Antibody Fv variants against a bacterial PIN domain-containing protein

The target was a bacterial PIN domain-containing protein.

Target sequence: MIGVDTNLLVRYLAQDDTTQSPLASQIIDGFTPEAPGYISQVVLVETVRVLTRSYRMSREAVASVIETLLRAREIVVDRADAGYLALATYRATKADFSDALIAHGGLLAGCTETLTFDKLAADHAGMRLVSP

Starting Fv, numbered sequentially along each chain: VH: QVQLVQSGAEVKKPGSSVKVSCKASGGTFSNYAYNWVRQAPGQGLEWMGGIDVKFGNANYAQKFQGRVTITADKSTSTAYMELSSLRSEDTAVYYCARNGDTSTALGFAMEVWGQGTTVTVSS VL: QSVLTQPPSASGTPGQRVTISCSGSSSNFGRLDINWYQQLPGTAPKLLIYDNNKRHSGVPDRFSGSKSGTSASLAISGLQSEDEADYYCAAKLDFIVRFVFGGGIKLTVL

A model of the two together, with the target as the first chain:
Amino acid sequence: MIGVDTNLLVRYLAQDDTTQSPLASQIIDGFTPEAPGYISQVVLVETVRVLTRSYRMSREAVASVIETLLRAREIVVDRADAGYLALATYRATKADFSDALIAHGGLLAGCTETLTFDKLAADHAGMRLVSP
Amino acid sequence: QVQLVQSGAEVKKPGSSVKVSCKASGGTFSNYAYNWVRQAPGQGLEWMGGIDVKFGNANYAQKFQGRVTITADKSTSTAYMELSSLRSEDTAVYYCARNGDTSTALGFAMEVWGQGTTVTVSS
Amino acid sequence: QSVLTQPPSASGTPGQRVTISCSGSSSNFGRLDINWYQQLPGTAPKLLIYDNNKRHSGVPDRFSGSKSGTSASLAISGLQSEDEADYYCAAKLDFIVRFVFGGGIKLTVL
């Protein structure tokens, strides 16, 4: 099982570098269910941020990428159960994917709630806003 | 060897929509990107948009944003382009084109082309 | 937006070497992989050159591509009457599935 860093995954997804993107494709397309690639939660969150902010992908397009990574048999995504829950929140609300993943990951770990100072996270990601 | 076969010529009225199909044979459909390129009579080639079938991500040229929808059906190995609110200026030949394999530099080129579909918009 | 610019026409005589140009802005051109497409009258375009200078399968070696600075070139040596066609430069941009074409150049063989 081989770990995939954010920059390699972005070269694969964006296909935007004439040298690195073919190499990324050779590596990622070589994974199998018996010898999979691994994506950590950090890599997943960073990838979403890069696609959203640097590549200005729509939320719908980013959601498709996340779902494809989660469903791929040749890819192991860390805490995929939290990933699917976060994806559902991301599609249904205006939440950032990272906030949804924090909240759902917390619930799966046995937290009763997740606290935040961020109004958008409270309104959309299922966190509780801390007020004076 | 891959072939792209497009649907037949269409004659449309202004304000209507057209949906052109592009059926791929040979190779794995879901591993490729498919493009739509149009050419008005006596004019150059104009990229309209494309789709990465594996991820389902479509991108459109700014000029067509809001009027064009590009989709793919993995079960039939067919890509589609739908252009709405047709005008006489949309009279053109519409081509589909598949990129090469992304593991090589051919992934940055439109390697395989369909025969073209003539769409005529007349009042 | 004109990312790639081509002159509208060029001409040559049989046996001559002709060069067809394509230019772009200096800020991003160096990162682009320039492709070249041939379109014979009444037919679909055909890939000639990819990755700036690599010939696609079945393309005669009298076709060659190059890129330097903000310009790319398609050279045709030993010009033949069947080379009379429209020629387009194109590039995949640095975003997922996006392409741009030059305006095309009509090559006439006299």

All structures and changes in binding described here were computed predictions, not measurements.

1. The first candidate carried light-chain H56P and gave a large predicted loss against the starting design. H56, in CDR-L2, had made no consistent contact with the target, and the proline variant could not be placed on the target with confidence. No lost contact explains the result. Proline restricts the backbone and removes its amide hydrogen, so an indirect effect on loop shape was one possibility.

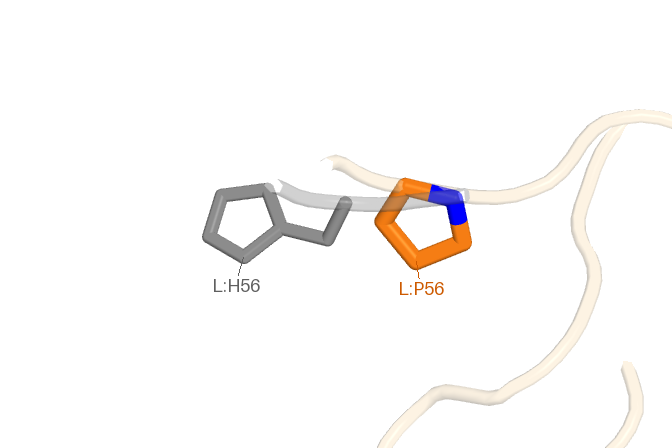
Light-chain H56P, with the old side chain gray and the new one orange; target residues, blue in close-ups, are too distant to appear here. Only one of the repeated predictions is pictured each time, with dashes for its possible hydrogen bonds; the text goes by what most predictions agree on, which may be fewer bonds.

2. With heavy-chain T104N in CDR-H3, predicted affinity decreased sharply. T104 had only grazed target P22, yet the asparagine variant had no reliable binding geometry. So faint a contact accounts for little. The branched threonine may have helped shape the loop in a way that asparagine could not.

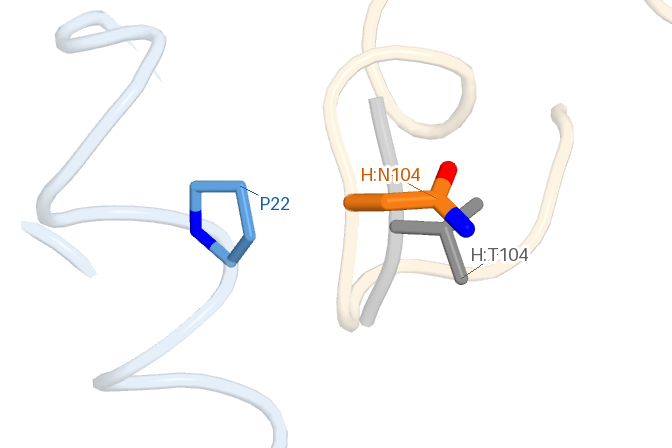
Heavy-chain T104N beside target P22.

3. Heavy-chain S103P and light-chain F95Y together produced a large predicted loss. In CDR-H3, S103 had rested against target Q26 and formed a backbone hydrogen bond with it, while F95 in CDR-L3 had lain against target Y55 and M57. The edited complex was too uncertain to assign new contacts. Proline could have distorted the backbone, or the added tyrosine hydroxyl could have fitted poorly, but the two effects were not separated.

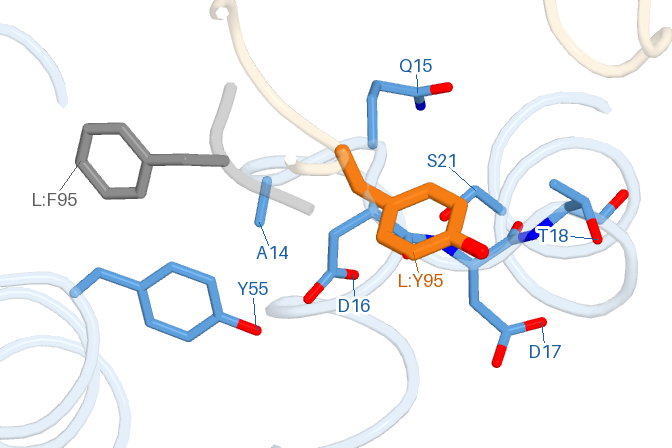
Light-chain F95Y, overlaid on the earlier design's pose, with target A14, Q15, D16, D17, T18, S21 and Y55.

4. The next candidate combined heavy-chain T104I and A105F, and predicted affinity decreased greatly. Both original CDR-H3 residues had been at the edge of contact with target P22, and no dependable arrangement emerged once they were replaced. The added hydrophobic bulk may have crowded this edge of the interface, although neither edit could be blamed individually.

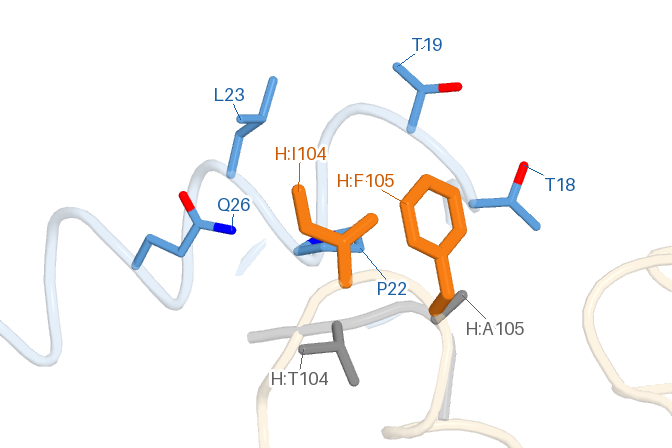
Heavy-chain T104I and A105F, superimposed on the earlier design's pose, with target T18, T19, P22, L23 and Q26.

5. A large predicted loss followed heavy-chain T102L. This CDR-H3 threonine had packed against target Q15 and hydrogen-bonded to target S25 through both backbone and side-chain interactions. Leucine is larger and has no hydroxyl, and the variant's position on the target was unresolved. The site appeared to suit a small residue capable of hydrogen bonding.

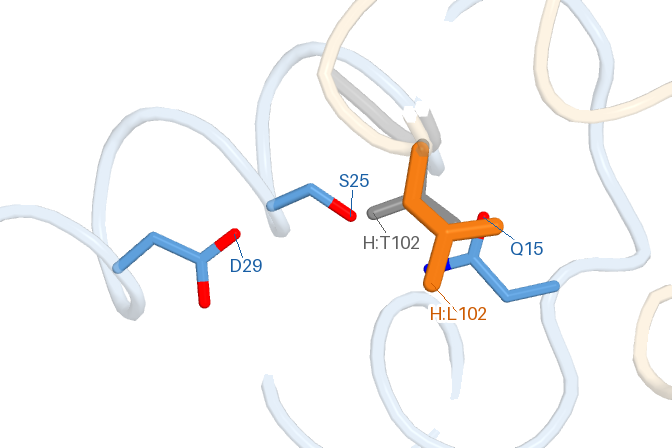
Heavy-chain T102L, laid over the earlier design's pose, with target Q15, S25 and D29.

6. Light-chain D33E, in CDR-L1, decreased predicted affinity by a wide margin. D33 had sat against target T18, whereas the glutamate variant yielded no trustworthy complex. Because the edit kept the negative charge and added only a methylene group, the longer reach or greater flexibility of the side chain was the likelier difficulty.

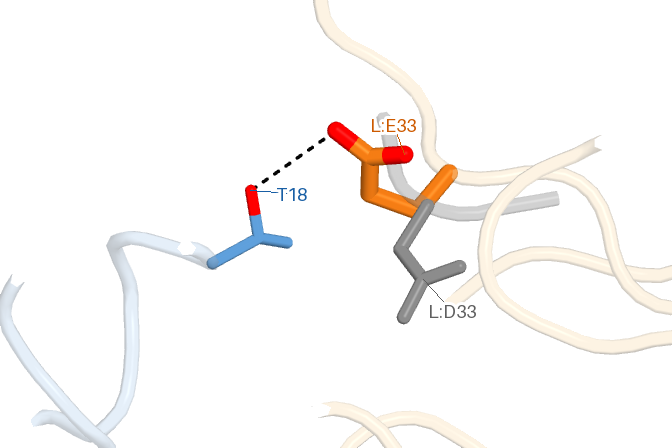
Light-chain D33E near target T18.

7. Heavy-chain S103I gave a predicted loss. Serine had provided packing and a backbone hydrogen bond at target Q26, and the isoleucine model was too uncertain to show whether either survived. A hydrophobic side chain that branches next to the backbone may have been a poor match for this polar stretch of target helix.

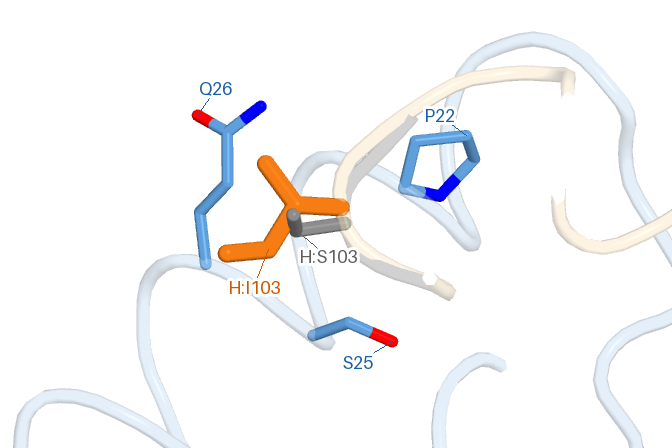
Heavy-chain S103I, overlaid on the earlier design's pose, with target P22, S25 and Q26.

8. Predicted affinity decreased with light-chain F95L. The phenylalanine ring had contacted target Y55 and M57, and the leucine variant could not be positioned reliably. Leucine kept the hydrophobic character but gave up the flat aromatic face, which plausibly fitted better against tyrosine and methionine. The starting design remained the current lead.

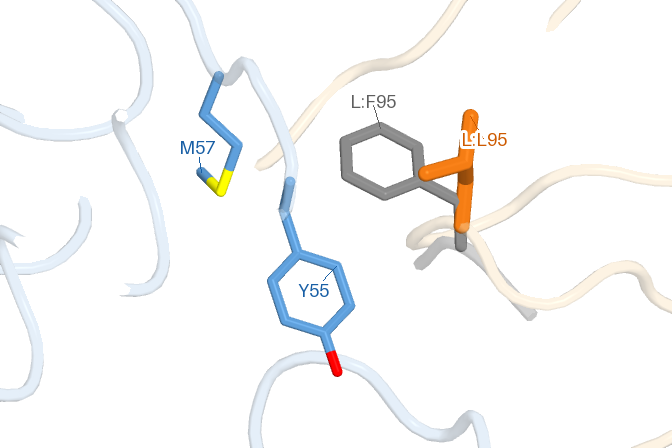
Light-chain F95L with target Y55 and M57.

9. Heavy-chain S103R produced a large predicted gain and became the current lead. Arginine kept the backbone hydrogen bond and packing that serine had made with target Q26, and it extended the packing to target S25. Its long, flexible side chain probably covered more of the helix while leaving the charged tip in polar surroundings. Size alone seemed insufficient, since isoleucine had been unfavorable here, and no salt bridge was modelled for the arginine.

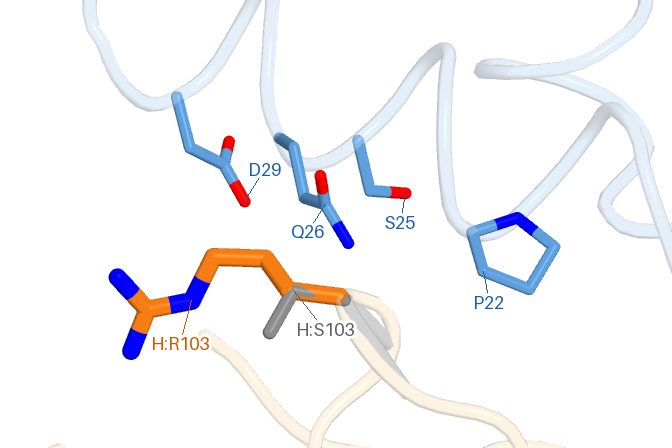
Heavy-chain S103R with target P22, S25, Q26 and D29.

10. Heavy-chain F55L and T102P, added to the current lead with its heavy-chain R103, caused a large predicted loss. F55 in CDR-H2 had nestled against target Y12, L13, V65 and T68. T102 had contacted target Q15 and made a backbone hydrogen bond to target S25. The new contacts could not be established. Leucine may have underfilled the largely hydrophobic patch, and proline may have disrupted the hydrogen bond, but their shares of the loss were unknown.

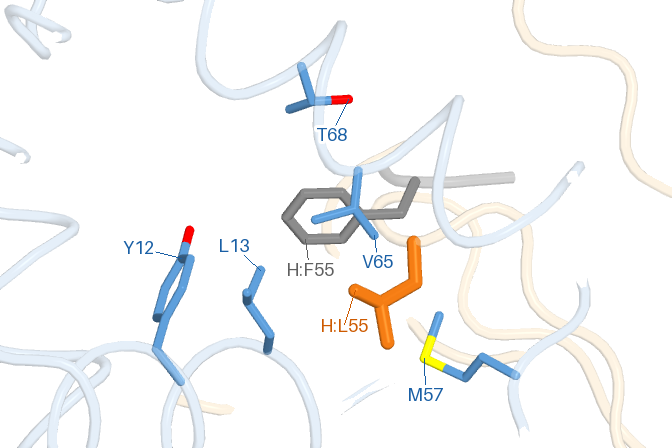
Heavy-chain F55L among target Y12, L13, M57, V65 and T68.

11. The candidate bearing light-chain D94S showed a predicted loss. Both aspartate and serine at this CDR-L3 position only brushed target D16, so the contacts did not explain the difference. Removing a negative charge near another aspartate might have seemed helpful, but D94 perhaps had a role in supporting its own loop.

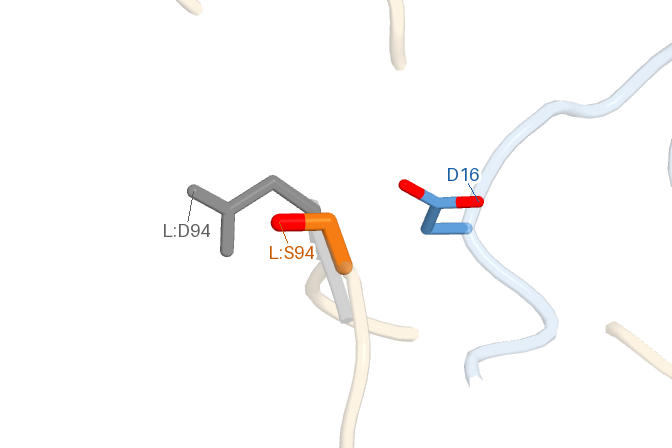
Light-chain D94S beside target D16.

12. Heavy-chain F55H led to a steep decrease in predicted affinity. Phenylalanine had covered target Y12, L13, V65 and T68, while the histidine variant had no well-defined placement. Histidine is also aromatic, but it is smaller and considerably more polar. This suggested that the patch needed a broad nonpolar surface and that a ring alone was not enough.

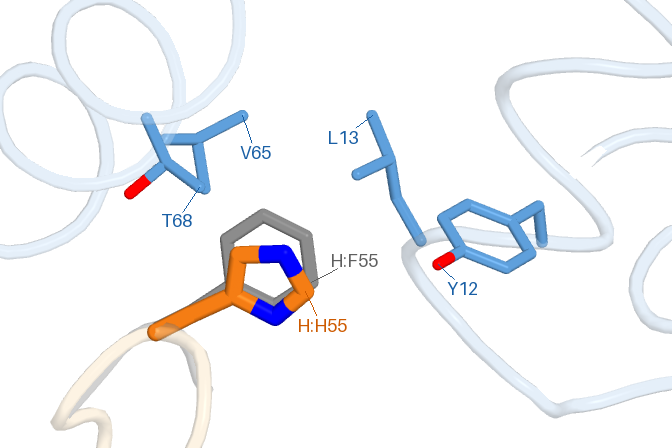
Heavy-chain F55H, superimposed on the earlier design's pose, with target Y12, L13, V65 and T68.

13. Pairing heavy-chain N57S with light-chain D94E resulted in a large predicted loss. N57 in CDR-H2 had leaned on target A61, and D94 had made marginal contact with target D16. The resulting complex was not modelled with confidence. Serine may have been too short to maintain the packing, or glutamate may have brought its charge closer to target D16; either edit or both could have been responsible.

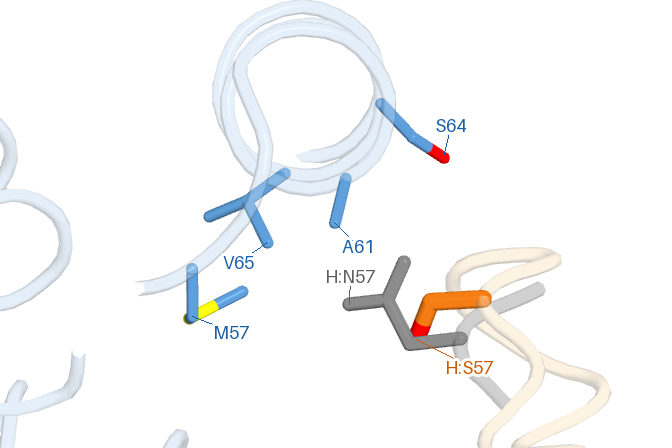
Heavy-chain N57S with target M57, A61, S64 and V65.

14. With heavy-chain N57V, predicted affinity increased, and the edit joined heavy-chain S103R in the current lead. Asparagine had packed against target A61, whereas valine contacted both A61 and target M57. Those two side chains are nonpolar, so exchanging a polar amide for a compact hydrocarbon probably improved the match and lowered the cost of displacing water.

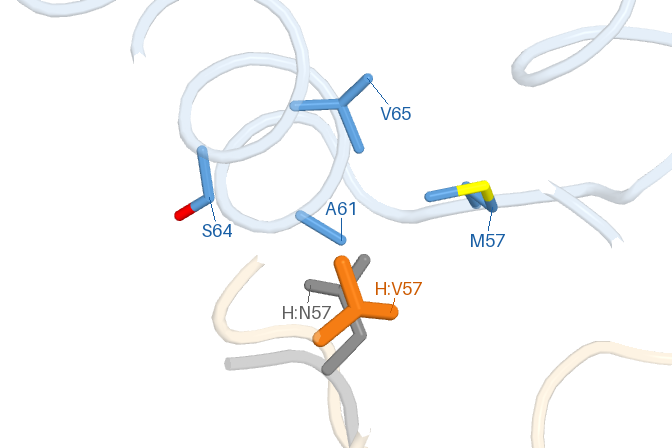
Heavy-chain N57V with target M57, A61, S64 and V65.

15. Heavy-chain F55T brought a large predicted loss relative to the current lead. The edit removed the ring that had spanned target Y12, L13, V65 and T68, and no credible binding arrangement remained. Threonine was presumably too short and polar to cover that surface, consistent with the histidine result and with the paired candidate containing leucine.

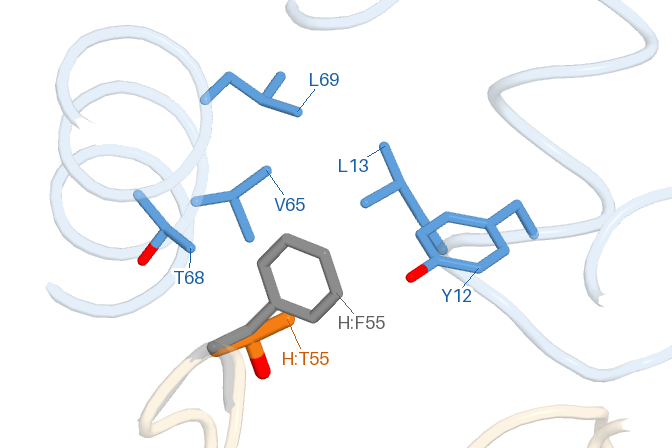
Heavy-chain F55T, laid over the earlier design's pose, with target Y12, L13, V65, T68 and L69.

16. Light-chain I96N, in CDR-L3, decreased predicted affinity. In the current lead, isoleucine had fitted against target L13, A14 and M57. Asparagine made only glancing contact with target L13, A14 and Q15 and no longer reached target M57. The loss of close hydrophobic packing offered a likely explanation, as a polar amide gains little from such nonpolar neighbors.

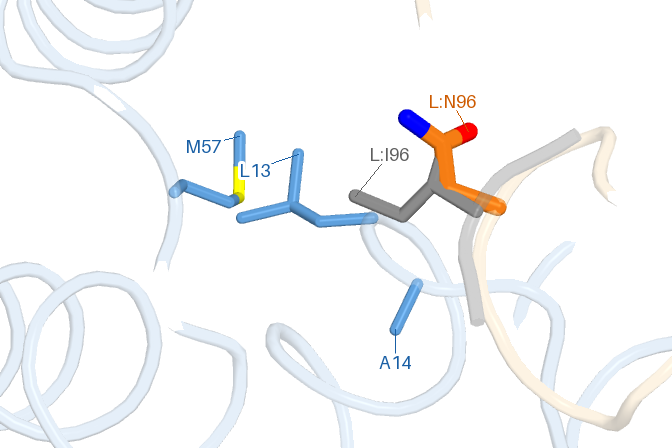
Light-chain I96N with target L13, A14 and M57.

17. Heavy-chain G56N and light-chain D33S together gave a predicted gain, and both entered the current lead. Position 56 in CDR-H2 only skimmed target S64, whether glycine or asparagine. At light-chain position 33, packing against target T18 dwindled to a faint touch. The contacts therefore did not explain the gain. A shorter, neutral residue near target T18 may have helped, which would agree with the loss for D33E, or replacing glycine may have steadied CDR-H2. Neither edit was tested alone.

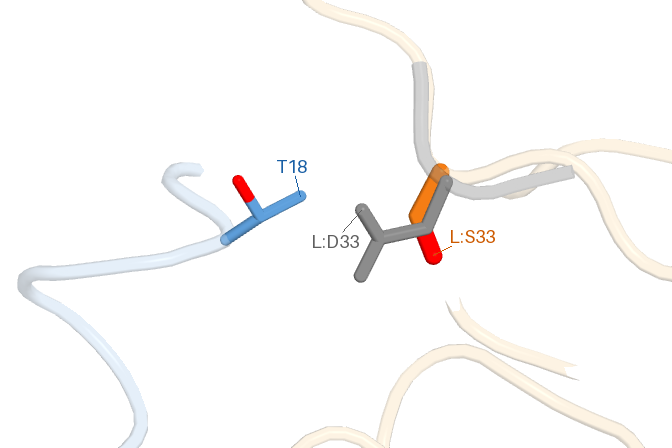
Light-chain D33S near target T18.

Candidate 17 was the best design overall. It carried heavy-chain G56N, N57V and S103R with light-chain D33S, showed a large predicted gain over the starting design, and had a confidently modelled interface.

Final sequence: VH: QVQLVQSGAEVKKPGSSVKVSCKASGGTFSNYAYNWVRQAPGQGLEWMGGIDVKFNVANYAQKFQGRVTITADKSTSTAYMELSSLRSEDTAVYYCARNGDTRTALGFAMEVWGQGTTVTVSS VL: QSVLTQPPSASGTPGQRVTISCSGSSSNFGRLSINWYQQLPGTAPKLLIYDNNKRHSGVPDRFSGSKSGTSASLAISGLQSEDEADYYCAAKLDFIVRFVFGGGIKLTVL

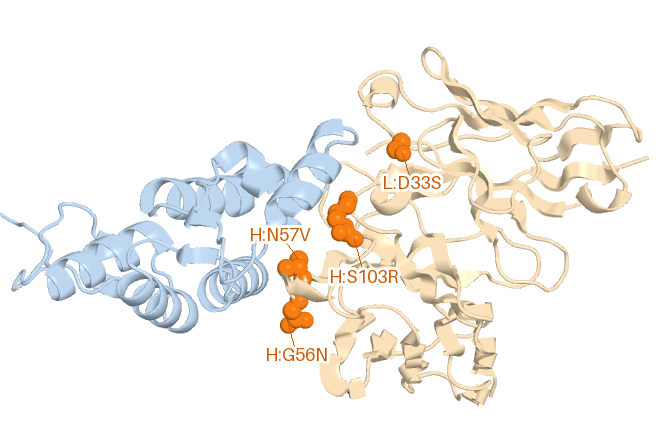
The whole final complex, with the target pale blue, the binder pale orange and the side chains that differ from the start shown as orange spheres.

For this target, the predictions favored nonpolar side chains against the surface formed by its Y12, L13, A14, M57, A61, V65 and T68. That meant a broad phenylalanine ring at heavy-chain 55, a compact valine at heavy-chain 57 and an isoleucine at light-chain 96. Phenylalanine was also preferred to leucine at light-chain 95 in the starting design, although it was not among the main contacts in the final complex.

Along the polar surface around target Q15, S25 and Q26, they favored a small, hydrogen-bonding threonine at heavy-chain 102 and a long, flexible arginine at heavy-chain 103. The final interface also included residues that were never edited, so their alternatives remained untested. Heavy-chain K54 hydrogen-bonded to target Y12 and formed a salt bridge with target D29. Heavy-chain F108 lay across target Q15 through T18, S21 and P22, and light-chain K92 hydrogen-bonded to the backbone of target Q15.

The predictions argued against smaller or more polar residues at heavy-chain 55, a polar amide at light-chain 96, branched hydrocarbon side chains at heavy-chain 102 and 103, and a longer acid at light-chain 33. Every candidate that introduced proline showed a large predicted loss, though only light-chain H56P tested it alone. They also favored keeping heavy-chain T104 and light-chain H56 and D94, where edits decreased predicted affinity despite little or no contact with the target.